# Shaping a minibinder against a DUF2577 protein

An aspartate stands out on the target, a DUF2577 domain-containing protein from Brevibacillus laterosporus: its charge borders a patch of leucines and valines on the strands. The starting binder, 69 residues long, lay across this patch and the target's first helix.

Target sequence: MSLLRAIKQVSQGVNDSQSPVAVLFGTVEKIDPLEVNIEQKLLLTEEFLIFPEAVQKYEFEEGNKLLLLRMQGGNSFVILDRV

Starting binder: SAARNALGLSPEEERQIARVARRHVRRILGPDPGVPPADIEEFMRLPPEEIAANADDLFTALLKRYLAQ

Computed backbone of the complex, before any changes:
């Protein structure tokens, strides 16, 4: 079984019943406090952003492009990485 | 056409998503003794469009593994 197939099987047990999760791009509009504009349409402030340990050491700058995961419910966005 | 048509991803966006996915797969699963190195190499060889088409599921699963640690 390929790794991709195995990963998808784990995710599909959850996502099949709850479909609002989506990968999105965003741009850092401001720092201190951090504000991120999703696809030029939605401005997120820090209370909507989740910072995994892998990205907590980043010094974000205005204009940085980010990849995000919109979590189920649509109120939380995980910063996956800078692109 | 392998792009997610409803989302309108460009080939560059597919490559960016694939790059992030490959980095996190290597970081999270590379040190895992339960994951054979050959499986990781197979994943790294996937076309970017195939990785991007599965990105929602991939990152959901990776975050569940990462956060559960």
């Amino acid at each position: 079984m390929s790794l991709l197939r195995a990963i998808k099987q784990v995710s599909q047990g959850v996502n099949d019943s709850q479909s609002p999760v989506a990968v999105l791009f965003g741009t850092v509009e401001k720092i201190d406090p951090l504000e991120v504009n999703i696809e030029q349409k939605l401005l997120l402030t820090e209370e909507f952003l989740i910072f995994p340990e892998a990205v907590q050491k980043y010094e974000f700058e205005e204009g940085n492009k980010l990849l995000l995961l919109r979590m189920q419910g649509g109120n939380s966005f995980v910063i996956l990485d800078r692109v | 056409s392998a792009a997610r048509n409803a989302l309108g991803l460009s080939p560059e966006e597919e490559r960016q998503i694939a790059r992030v996915a490959r980095r996190h797969v290597r970081r999270i699963l590379g040190p895992d003794p339960g994951v054979p190195p050959a499986d990781i190499e197979e994943f790294m060889r996937l076309p970017p469009e195939e990785i991007a088409a599965n990105a929602d599921d991939l990152f959901t699963a990776l975050l569940k593994r990462y956060l559960a640690q």

Every structure and binding effect here was computed, not measured. Swaps were made in the binder, and each variant was compared with the parent sequence, the best design up to that point.

## 1. R27E, F59N, Y66I

F59, on binder helix 3, rested on target V23, L67, L69 and L80; R27 grazed target A54, and Y66 brushed P52 through A54. The variant's affinity was estimated to be far lower than the parent's. No reliable pose emerged. Putting polar asparagine against that hydrophobic patch was a plausible cause, though three swaps came together.

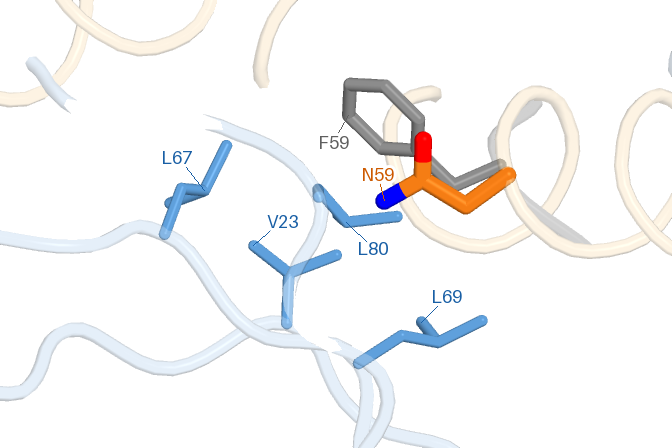
F59N overlaid on the parent's pose by target V23, L67, L69 and L80, with the old side chain gray, the new orange and target residues blue. Dashes in these pictures mark polar contacts in a single prediction; the discussion ignores those that don't recur across predictions.

## 2. R23M, F43M

R23, on helix 1, formed a salt bridge with target D81, while F43, on helix 2, covered target L3 and L4. Predicted affinity was severely compromised. The complex could not be modelled confidently; losing the charge pair, the aromatic ring or both may explain why.

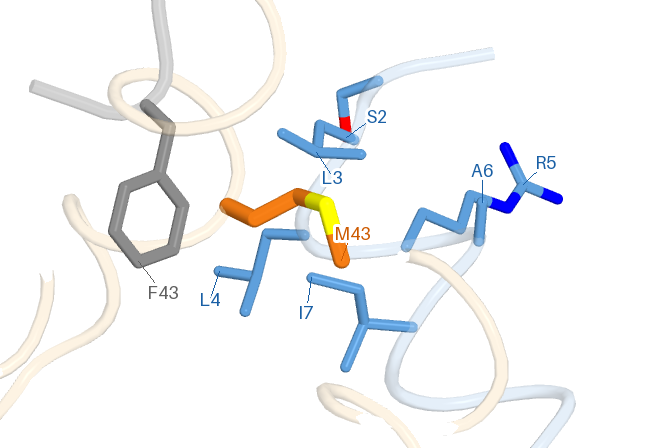
F43M overlaid on the parent's pose near target L3 and L4.

## 3. D56A, D57E

On helix 3, D56 touched target A22 and hydrogen-bonded to the V23 backbone; D57 hydrogen-bonded to target S11. The predicted consequence was stronger binding, and both swaps were kept. A56 met target V21, and E57 reached target K8. Removing a charge beside hydrophobic residues may have outweighed the lost hydrogen bonds.

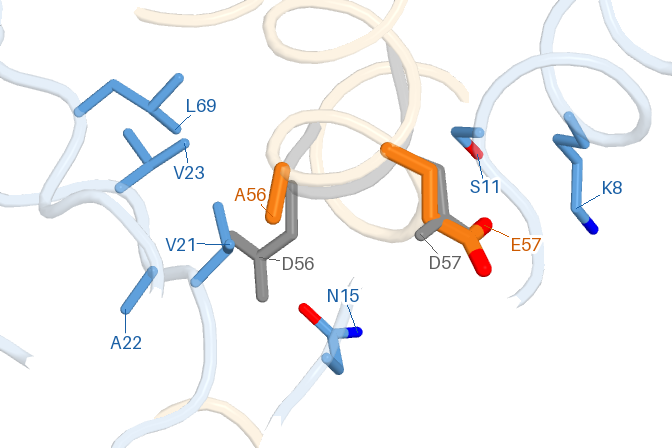
D56A and D57E among target K8, S11, V21, A22 and V23.

## 4. H24W, T60A

H24, on helix 1, hydrogen-bonded to the backbone of target L80, and T60 skimmed target V21 and L69. Modelling suggested better binding, so this became the parent sequence. W24 kept the bond and added packing against target P52 and L80, while A60 settled on target V21. Tryptophan probably suited the spot by pairing an NH donor with a broad ring.

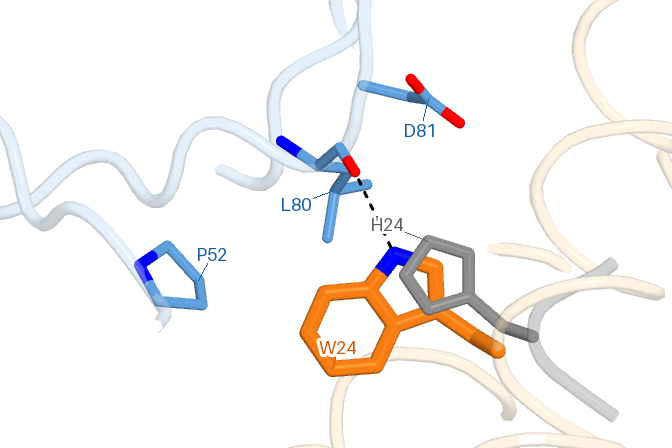
H24W beside target P52, L80 and D81.

## 5. W24H, A56M

W24 lay against target P52 and L80, and A56 against target V21 and A22. Affinity was estimated to fall far below the parent's. H24 hydrogen-bonded to target L80 and D81 but gave up the ring packing, a likely cost. M56 reached target P20 and V21, and may also have shifted the binder.

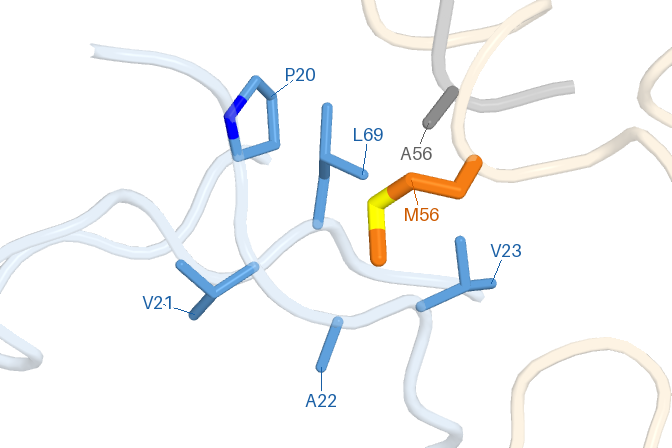
A56M near target P20, V21 and A22.

## 6. L7S, Q16A

L7, in a binder loop, had no lasting target contact; Q16, on helix 1, touched target F25 and V83. Predicted affinity was essentially unaltered, and the parent stayed. S7 made no steady contact either, and A16 retained target V83, suggesting that glutamine's extra reach mattered little.

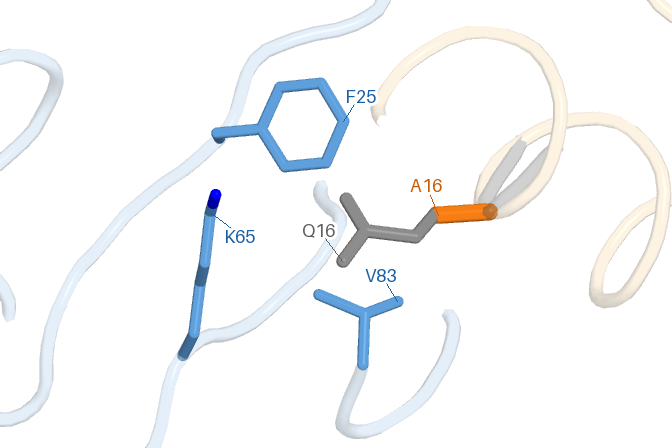
Q16A beside target F25, K65 and V83.

## 7. L9F, A38E, A61G

Loop residue L9 grazed target F25, A61 grazed target I7, and A38 had no steady partner. Binding was predicted to be preserved, and the swaps were not kept. F9 packed against target V23 and F25, but Y66 lost a hydrogen bond to the target E53 backbone. Gains and losses may have cancelled.

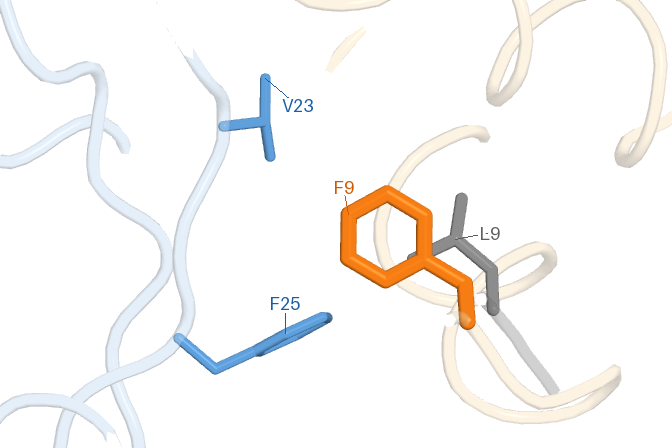
L9F next to target V23 and F25.

## 8. V20M, R23K

V20, on helix 1, nestled against target L67, L80 and D81; R23 bridged to D81 and hydrogen-bonded to target Y58. The calculation suggested much poorer binding. K23 kept only the salt bridge, M20 lost target L80, and binder I17 lost target L67. Positive charge alone apparently could not sustain this cluster, though methionine may simply have fitted badly.

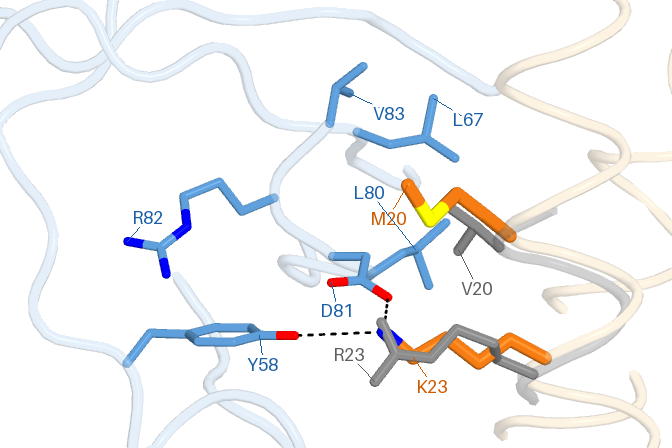
V20M and R23K around target Y58, L67, L80 and D81.

## 9. N54D, A56L, A60G

On helix 3, N54 touched target L4 and K8, A56 touched target V21 and A22, and A60 touched V21. Estimated affinity was lower than the parent's. L56 spread across target P20 through V23, but D54 lost K8 and G60 lost V21. Those losses, or glycine's tendency to loosen helices, may have outweighed the broader coverage.

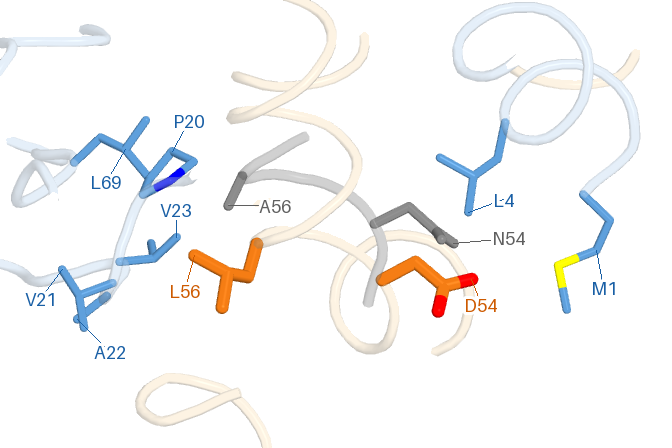
A56L and N54D with target L4 and P20 through V23.

## 10. A56K, E57D

A56 sat on target V21 and A22, and in this comparison E57 leaned on target S11. Predicted affinity was about the same, leaving the parent in place. K56 still touched V21, while D57 only brushed the target helix. Position 56 therefore seemed able to accept a long side chain, and glutamate at 57 looked dispensable.

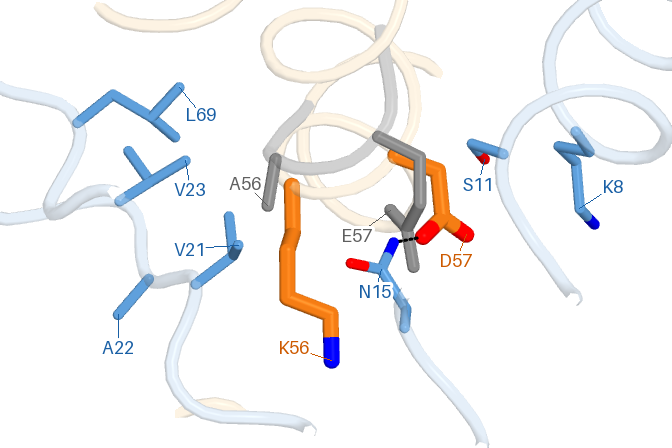
A56K and E57D near target K8, S11, V21 and A22.

## 11. W24L, Y66F

W24 and Y66 both packed against target P52, and hydrogen-bonded to the backbones of target L80 and E53, respectively. The expected consequence was weaker binding. L24 scarcely reached L80, and F66 had no stable contact. Both swaps removed a side-chain donor, suggesting that hydrophobicity alone was insufficient here.

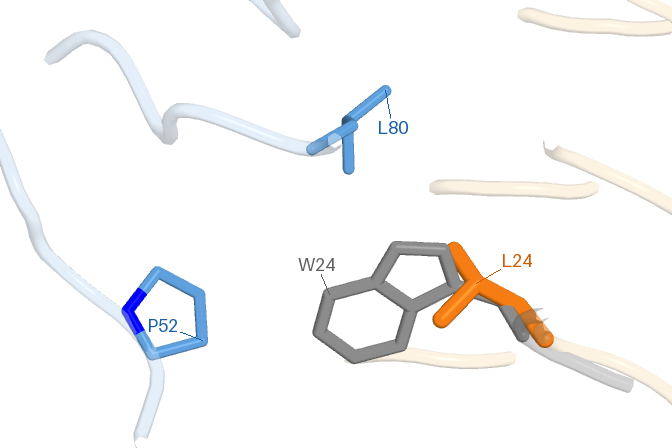
W24L beside target P52 and L80.

## 12. A61G, L63Y, K64R

On helix 3, A61 grazed target I7, L63 lay on target L69 and V78, and K64 had no steady partner. Modelling suggested better binding, and all three were carried forward. Y63 covered target M71 and V78, while R64 packed against target V10 and hydrogen-bonded to its backbone. These two were the likelier contributors, since G61 made only glancing contacts.

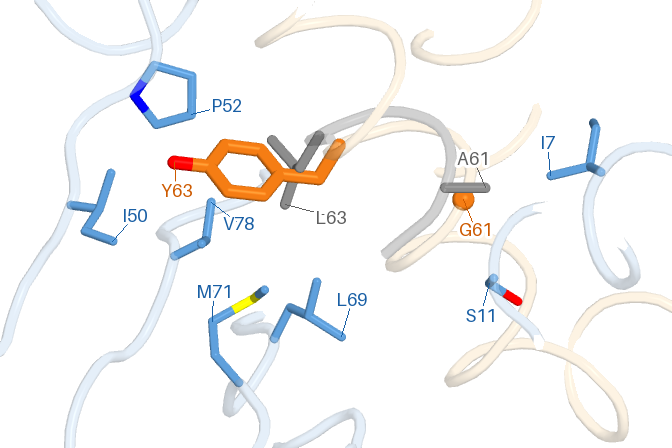
L63Y and A61G among target I7, S11, L69, M71 and V78.

## 13. V20Y, I40W, Y66N

V20 fitted against target L67, L80 and D81, I40 brushed target L3, and Y66 held target P52 and E53. Affinity was estimated to be far below the parent's. No dependable pose was found. Two bulky rings may have crowded the interface while asparagine fell short of tyrosine's reach.

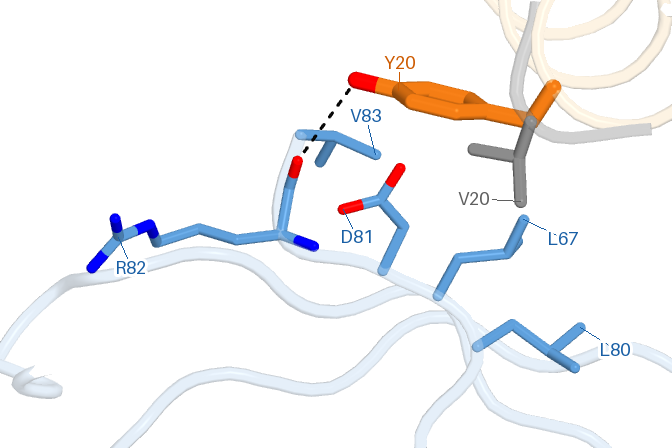
V20Y beside target L67, L80 and D81.

## 14. V20I, A60E, Y63Q

V20 contacted target L67, L80 and D81, A60 met target V21, and Y63 covered target M71 and V78. Predicted affinity was compromised. I20 kept valine's partners, but Q63 lost V78, and E60, now also touching target S11, put a charge against V21. The two polar swaps seemed the likelier causes.

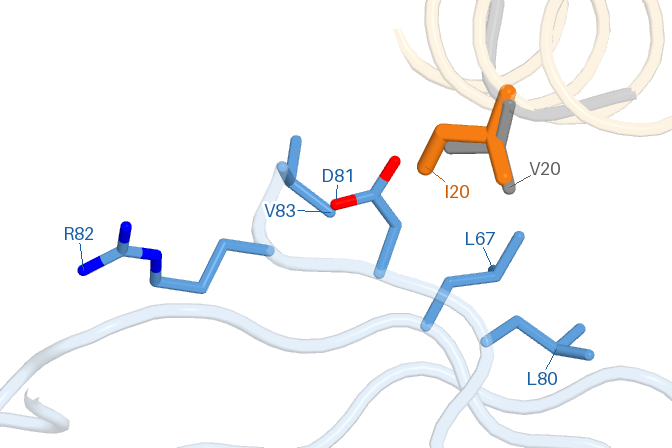
V20I against target L67, L80 and D81.

## 15. R19K, D39Y

R19, on helix 1, skimmed target R82 and V83, and D39, on helix 2, skimmed target L3. Binding was predicted to be preserved, so the parent remained. K19 had no steady contact, while Y39 packed on L3. Both positions were probably too peripheral to matter much.

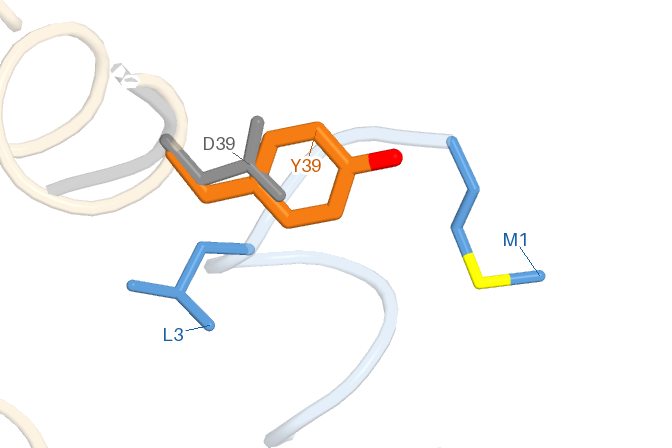
D39Y near target M1 and L3.

## 16. R19G, L58P, Y66R

R19 brushed target R82 and V83, L58 packed against target L4 and I7, and Y66 engaged target P52 and E53. The calculation suggested far poorer binding, with no trustworthy pose. Proline probably disrupted helix 3, though the other swaps may have contributed.

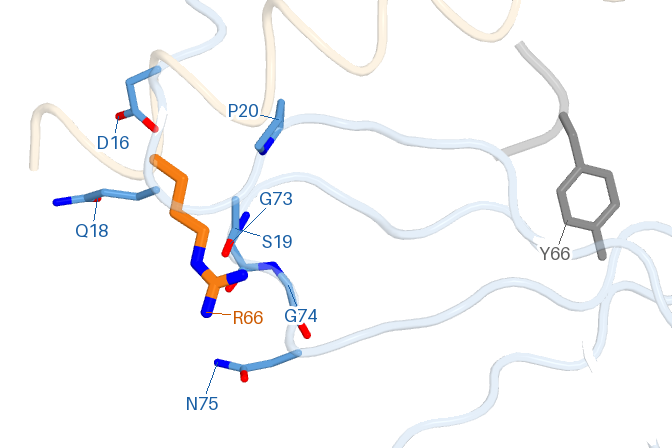
Y66R overlaid on the parent's pose near target Q18, S19, P20 and G73 through N75.

## What the target wants

Variant 12 was the best overall, predicted with a confident interface to bind far better than the start. It carried H24W, D56A, D57E, T60A, A61G, L63Y and K64R.

Final binder: SAARNALGLSPEEERQIARVARRWVRRILGPDPGVPPADIEEFMRLPPEEIAANAAELFAGLYRRYLAQ

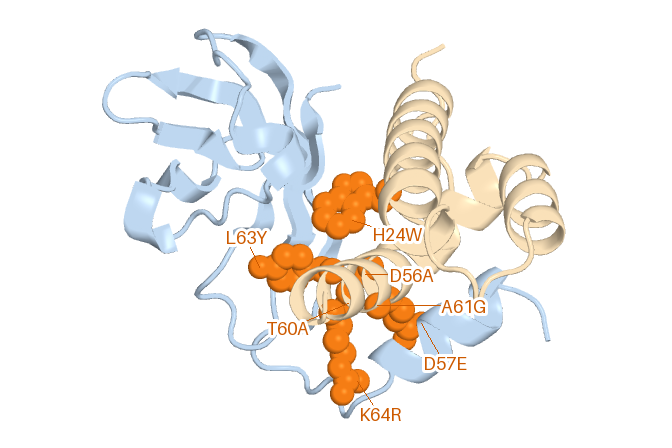
The final complex, target pale blue and binder pale orange, with changed side chains as orange spheres.

Swaps always came in groups, so individual roles remain inferences. The predictions favored a hydrophobic center: binder F59 on target V23, L67, L69 and L80, compact V20 beside it, and L58 on target L4 and I7. Around that center, they favored binder R23 opposite target D81, and aromatic hydrogen-bond donors at 24 and 66, flanking target P52 and reaching the target backbone. They also favored alanine at binder 56 and 60 against target V21 (lysine was tolerated at 56), tyrosine at 63 over target M71 and V78, and arginine at 64 by target V10.

The predictions argued against polar replacements for binder F59 or Y63, enlarging V20, replacing R23, removing the donors at 24 and 66, and putting proline within helix 3.